# Editing a minibinder against a Thalassobacillus universal stress protein

Target sequence: MVKKYVVPVDGSEHSLRALDYAAKLARENGNRILLVNVQPLFDTYNTHRVFTNEEIEAQQEKAANEAIALADEHLKSVPVSVETRKMVGKIAPAICEVADEDDIEGVIMGSRGRGALRGAILGSISYSVLHSAKVPVTIVP

Starting binder sequence: GEQRVTLPQGGSAVVREDAAAHQFHIRLENPEGEELPRIYEYDPDDPPDPLSTAEFALKIYLAR

Computed backbone of the complex, before any changes:
């Protein structure tokens, strides 16, 4: 049975290193890669007073496409099967929701994403996914 | 402390966190020098990255 690795990508070096590792595993065992980009909700008390929904949605789409394009470029010469999923929502819950789907082998993700602060070894998203996912999670430094 | 992001085409954002209030305080500046101060309240159960939030807001501001 062909299974999939869920690989969250956000355009950061950490996510692209995780993608490299996932591609290596997928080549070795015949699994597929499911690229996931989750754009966070941008719904605060003051956000909609300054920006329209159309402006927010356009930037979400643009940022998602930029992250996916970097991932696609990273894999362009790698012989693996890739699917793409773009989502808007809370990032860790969205990743876990995808990971709960049938035929998911596991999640492969970077230890940190964009703007990892406070010198943490593990970012808040990867920590939350580790806590909540029901499949194996591989953290790539 | 304050953090700053500057885009290659110009424009900048400075963000600081008020963690007790679950707020980012962001000052956006376009290449013409116009400023847009704003407050972004976040969900403490899913806190976003401050620089990513500021950059997102800056990109929308600059797209105008």
């Amino acid at each position: 049975m062909v299974k999939k690795y869920v690989v969250p990508v956000d355009g950061s070096e950490h996510s692209l290193r995780a993608l490299d590792y996932a591609a290596k595993l997928a080549r070795e065992n015949g699994n597929r890669i499911l690229l996931v980009n989750v754009q966070p909700l941008f719904d605060t008390y003051n956000t909609h007073r300054v920006f329209t929904n159309e402006e927010i949605e356009a930037q979400q789409e643009k940022a998602a496409n930029e992250a996916i394009a970097l991932a696609d470029e990273h894999l362009k010469s790698v012989p693996v099967s890739v699917e793409t999923r773009k989502m808007v929502g809370k990032i860790a819950p969205a990743i876990c929701e995808v990971a709960d789907e049938d035929d998911i082998e596991g999640v492969i993700m970077g230890s940190r994403g964009r703007g990892a602060l406070r010198g943490a070894i593990l970012g808040s998203i990867s920590y939350s996914v580790l806590h909540s996912a029901k499949v194996p999670v591989t953290i790539v430094p | 402390g304050e953090q700053r992001v500057t885009l290659p085409q110009g424009g900048s954002a400075v963000v600081r966190e008020d963690a007790a209030a679950h707020q980012f305080h962001i000052r956006l500046e376009n290449p013409e020098g116009e400023e847009l101060p704003r407050i972004y309240e976040y969900d403490p159960d899913d806190p976003p990255d401050p620089l990513s939030t500021a950059e997102f807001a800056l990109k929308i501001y600059l797209a105008r």

The target was a nucleotide-binding universal stress protein of the UspA family from Thalassobacillus, and the binder was a 64-residue minibinder. All structures and binding effects described here were computed, and none was measured experimentally.

The site included two aromatic loop residues of the target, Phe42 and Phe51, and a helix bearing Glu55, Ile56, Gln59 and Gln60. The binder's helix lay across this surface through Thr53, Phe56, Ala57, Lys59 and Ile60. Salt bridges joined binder Asp43 to target Lys90, binder Glu55 to target Arg114, and binder Arg64 to target Glu55. Each step edited the running best and was compared with it.

## Step 1: Ile60→Trp

In terms of predicted binding, Ile60→Trp made the binder far inferior to the running best, then the starting design. Ile60, in the binder's helix, had fitted among target Phe51, Glu55, Ile56 and Gln59. The tryptophan variant could not be placed reliably on the target, so its contacts were unknown. The indole may simply have been too large for the space. The edit was dropped.

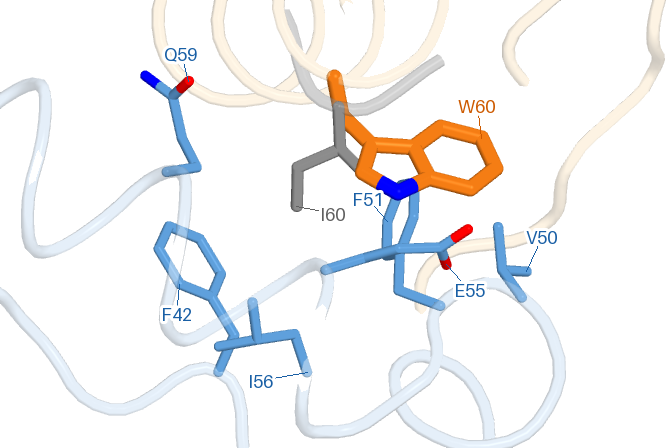
Ile60→Trp, with the old side chain in gray, the new one in orange and target residues, including Phe51, Glu55, Ile56 and Gln59, in blue. Throughout, dashed lines are the polar contacts of just the one model drawn; a bond that most other predictions lack is treated as absent in the text.

## Step 2: Ala57→Phe

Carrying Ala57→Phe, the binder was predicted to bind far better than the running best. From this helix position, alanine had reached only target Phe51, whereas phenylalanine also met Phe42 and Thr47. Binder Leu36 came against target Phe51 as well. The ring probably filled space between the target's aromatic side chains that a methyl group had left open. The edit was carried forward.

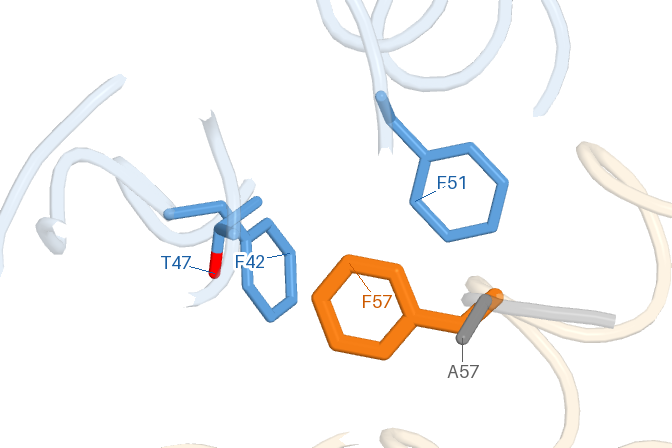
Ala57→Phe beside target Phe42, Thr47 and Phe51.

## Step 3: Arg64→Tyr

Introduced into the running best, Arg64→Tyr produced a loss in computed binding. The binder's terminal arginine had hydrogen-bonded to the backbone of target Val50, rested against Phe51 and formed a salt bridge with target Glu55. Tyrosine held no lasting contact, presumably because a neutral ring could not replace the long, positively charged side chain. A new contact between binder Asp49 and target Arg114 did not make up the difference, and Arg64 stayed.

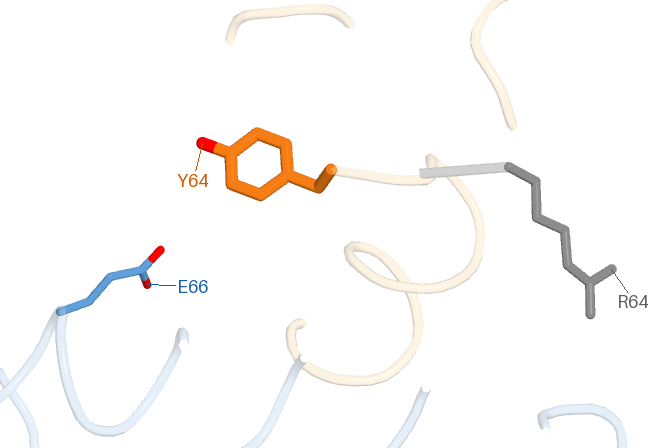
Arg64→Tyr with target Glu66, the old binder superimposed on the new pose.

## Step 4: Phe56→Leu

The modelled interface after Phe56→Leu was plausibly much less stable. Phe56, in the binder's helix, had spanned target Phe42, Ile56, Gln59 and Gln60. Leucine retained only Phe42 and Gln59, which suggested that being hydrophobic was not enough without the ring's reach and flat face. Phe56 was kept.

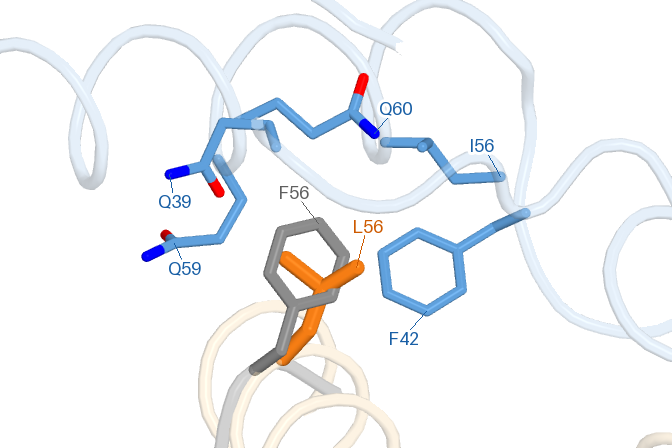
Phe56→Leu among target Phe42, Ile56, Gln59 and Gln60.

## Step 5: Phe56→His

For binding the target, Phe56→His was predicted to make the binder far inferior to the running best. Histidine still met target Phe42, Gln59 and Gln60, but lost Ile56. Its smaller, more polar ring was probably a poor partner for that nonpolar side chain. The edit was set aside.

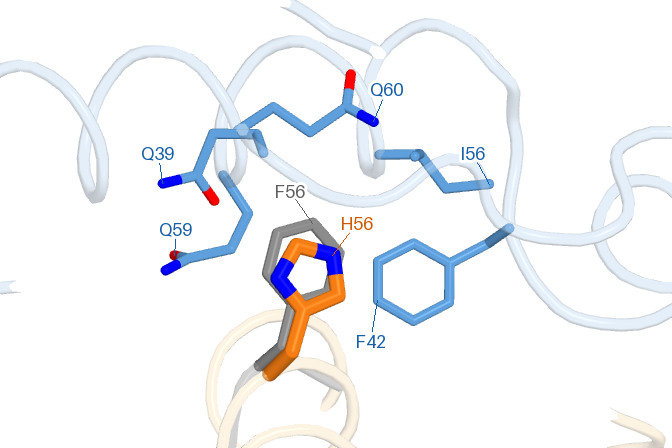
Phe56→His with target Gln39, Phe42, Ile56, Gln59 and Gln60.

## Step 6: Arg38→Leu

With Arg38→Leu, the binder was expected to bind better than the running best. Arg38, in the binder's fourth strand, had hydrogen-bonded to target Thr47. Leucine instead nestled against target Thr47 and Val50, and binder Tyr40 gained a hydrogen bond to the backbone of target Leu41. The methyl groups of threonine and valine seemed to suit a compact nonpolar neighbour better than a charged one. Leu38 joined Phe57 in the running best.

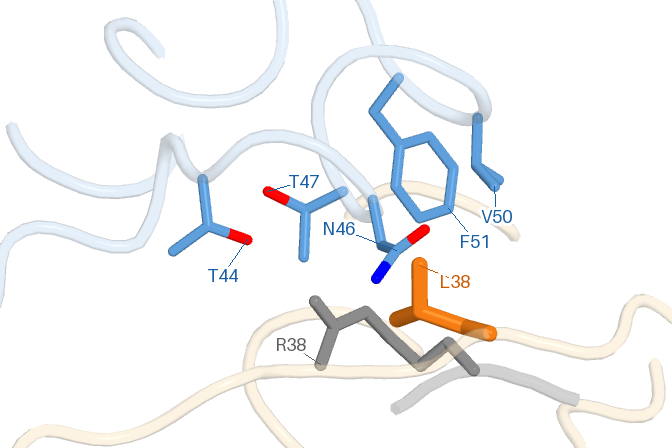
Arg38→Leu near target Asn46, Thr47, Val50 and Phe51.

## Step 7: Asp49→Lys

Placed in the running best, Asp49→Lys produced essentially no net change in predicted binding. In this background, Asp49 sat in a binder loop with no persistent target contact, and lysine only grazed target Gly115. Binder Tyr40 traded target Thr44 for Asn46, while binder Asp46 lost its packing and backbone hydrogen bond with target Ile91. Position 49 was probably too loosely engaged for a charge reversal to matter much. Asp49 was retained.

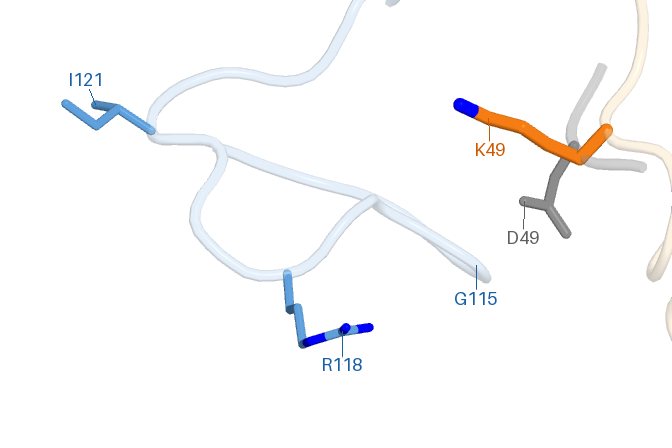
Asp49→Lys near target Gly115, Arg118 and Ile121.

## Step 8: Leu38→Pro and Ile39→Thr

After Leu38→Pro and Ile39→Thr, the interface was predicted to be much less stable. Leu38 had lain against target Thr47 and Val50, but proline merely brushed Val50. Binder Ile39 had lightly touched target Asn46 and Thr47, and threonine kept only the faint Asn46 contact. Binder Tyr40 lost its hydrogen bond to target Leu41, binder Asp46 lost its packing against target Ile91, and binder Lys59 came close to the like charge of target Arg114.

Proline lacks a backbone amide hydrogen and may have distorted the strand, although the effects of the two edits could not be separated. Neither was kept.

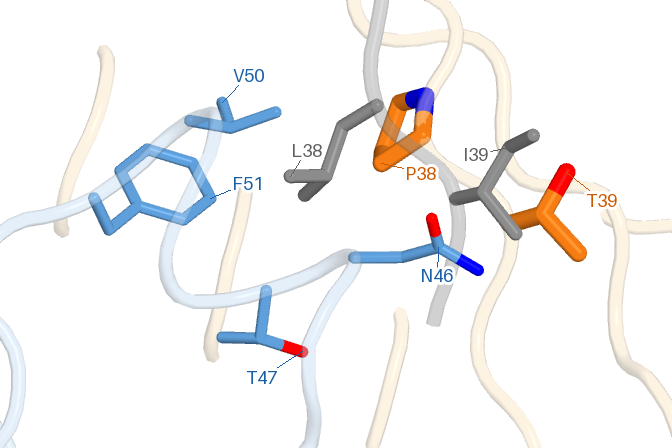
Leu38→Pro and Ile39→Thr beside target Asn46, Thr47, Val50 and Phe51.

## Step 9: Phe56→Lys

In computed binding, Phe56→Lys left the binder far inferior to the running best. Lysine hydrogen-bonded to target Gln39 and lay along Pro40 and Phe42, giving up the ring's contacts with target Ile56, Gln59 and Gln60. Binder Leu38 also lost target Thr47. The new polar bond was apparently a poor exchange for covering the target's helix, and the edit was discarded.

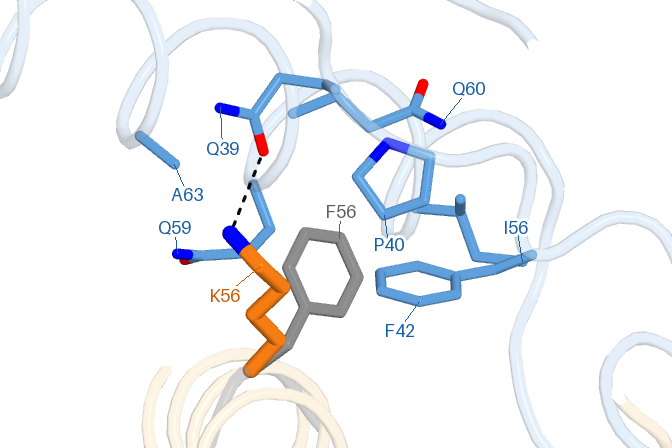
Phe56→Lys among target Gln39, Pro40, Phe42, Ile56, Gln59 and Gln60.

## Step 10: Phe56→His

Carrying Phe56→His, this time alongside Leu38, the binder was predicted to bind worse than the running best. Histidine again kept target Phe42, Gln59 and Gln60 and missed Ile56. The loss was less severe than in step 5, a difference the contacts did not explain. Phe56 remained.

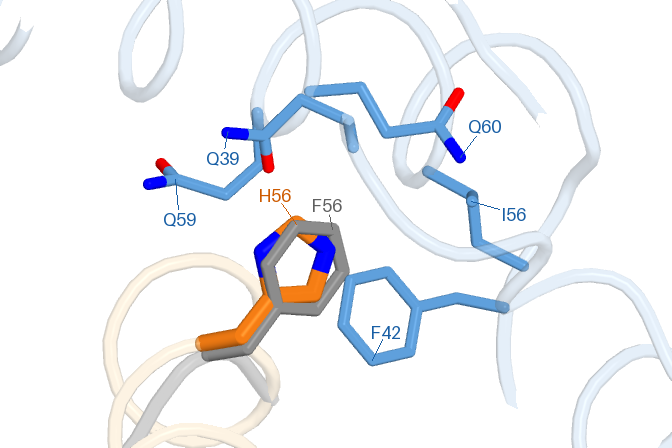
Phe56→His facing target Phe42, Ile56, Gln59 and Gln60.

## Step 11: Glu41→Asp and Pro48→Leu

Introduced together, Glu41→Asp and Pro48→Leu produced a gain in predicted binding over the running best. In the binder's fourth strand, Glu41 had only skimmed target Thr44, whereas the shorter aspartate hydrogen-bonded to target Asn46. In the following binder loop, Pro48 had lacked a consistent partner, whereas leucine reached target Pro40. Binder Asp46 lost its packing against target Ile91.

The gain could have come from the hydrogen bond, the added nonpolar contact or both, since neither edit was tried alone. Both were carried forward.

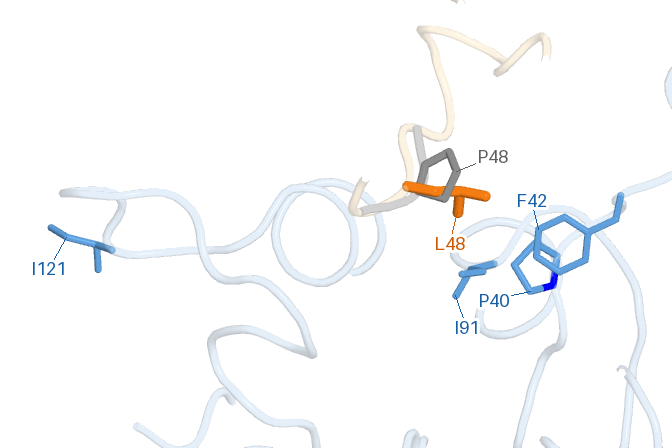
Pro48→Leu near target Pro40, Phe42, Ile91 and Ile121.

## Step 12: Leu38→Ile

The modelled interface after Leu38→Ile was plausibly as stable as before. Leucine by now contacted target Thr47, Val50 and Phe51, and isoleucine did the same. This patch appeared to accept an aliphatic side chain of that size with either branching pattern. Leu38 stayed.

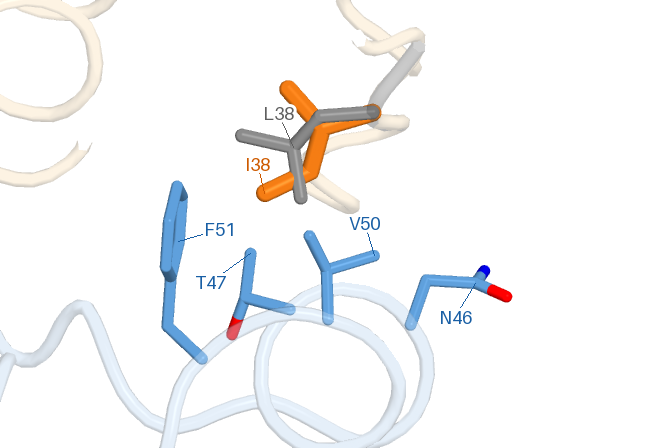
Leu38→Ile beside target Asn46, Thr47, Val50 and Phe51.

## Step 13: Ile60→Gln

In terms of expected binding, Ile60→Gln made the binder inferior to the running best. Glutamine preserved the contacts with target Phe51, Glu55, Ile56 and Gln59, and added a hydrogen bond to the Ile56 backbone. However, binder Phe56 lost target Ile56, and binder Lys59 lost target Gln59. Burying a polar amide and loosening the neighbouring packing probably cost more than the bond returned. The edit was dropped.

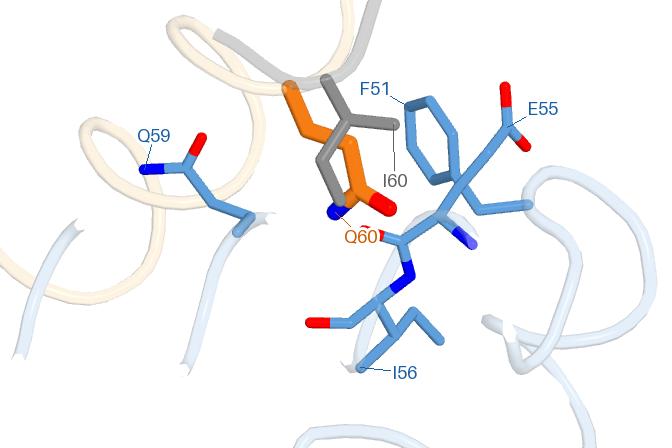
Ile60→Gln among target Phe51, Glu55, Ile56 and Gln59.

## Step 14: Ile39→Val

With Ile39→Val, the binder was computed to bind much like the running best. Either side chain at this strand position rested against target Asn46, so isoleucine's extra carbon seemed to add little. The running best kept Ile39.

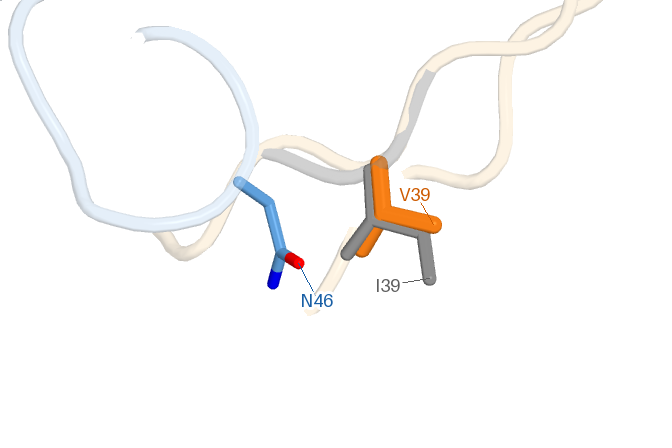
Ile39→Val next to target Asn46.

## Step 15: Lys59→Arg

Introduced into the running best, Lys59→Arg produced no appreciable change in modelled binding. From the binder's helix, lysine had contacted target Gln59 and formed a salt bridge with target Glu66. Arginine kept the Gln59 contact without the bridge, suggesting that this ion pair contributed little overall. The edit was not adopted.

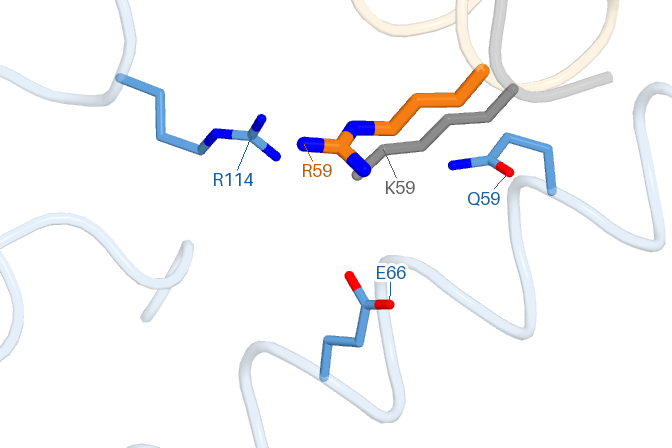
Lys59→Arg with target Gln59, Glu66 and Arg114.

## Step 16: Ile39→Glu and Phe56→Leu

The predicted interface after Ile39→Glu and Phe56→Leu was much less stable. Glutamate replaced isoleucine's packing against target Asn46 with glancing contacts to target Asn46, Arg49 and Val50. Leucine again held target Phe42 and Gln59 but lost Ile56 and Gln60. Binder Leu38 also parted from target Thr47, and binder Tyr40 from target Thr44.

Phe56→Leu alone had caused a large predicted loss in step 4 and could have sufficed here, leaving the glutamate's share unknown. Neither edit was kept.

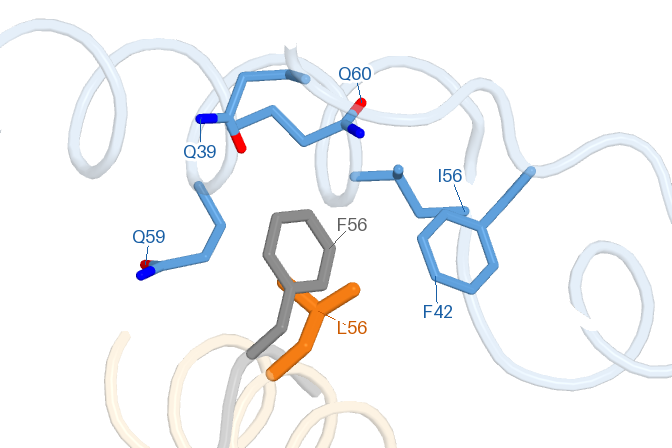
Phe56→Leu with target Gln39, Phe42, Ile56, Gln59 and Gln60.

## The overall best design

The best design came from step 11 and carried Arg38→Leu, Glu41→Asp, Pro48→Leu and Ala57→Phe. It was predicted to bind far better than the start, and its interface was modelled with confidence.

Final binder sequence: GEQRVTLPQGGSAVVREDAAAHQFHIRLENPEGEELPLIYDYDPDDPLDPLSTAEFFLKIYLAR

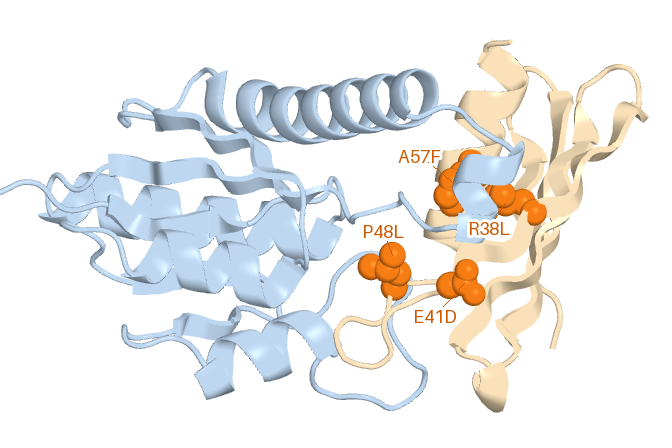
The whole final complex, with the target in pale blue, the binder in pale orange and the side chains that differ from the start as orange spheres.

## What this target wants from a binder

The predictions favored a closely fitted hydrophobic helix face over target Phe42, Phe51 and Ile56. On the binder, this meant phenylalanine at 57 to reach both target rings, phenylalanine at 56 to stretch from target Phe42 to Ile56, and a medium-sized aliphatic residue, isoleucine, at 60. Beside this core, they favored leucine or isoleucine at binder position 38, against target Thr47 and Val50, and arginine at binder position 64, engaging target Glu55 and the Val50 backbone.

Binder Asp41 and Leu48 were favored as a pair, reaching target Asn46 and Pro40. There was some freedom elsewhere on the binder, with valine at 39, lysine at 49 and arginine at 59 each tolerated.

The predictions argued against smaller or polar residues at binder position 56, tryptophan or glutamine at 60, tyrosine at 64, and proline at 38 combined with threonine at 39. Within the core, they favored keeping nonpolar packing over trading it for a new hydrogen bond.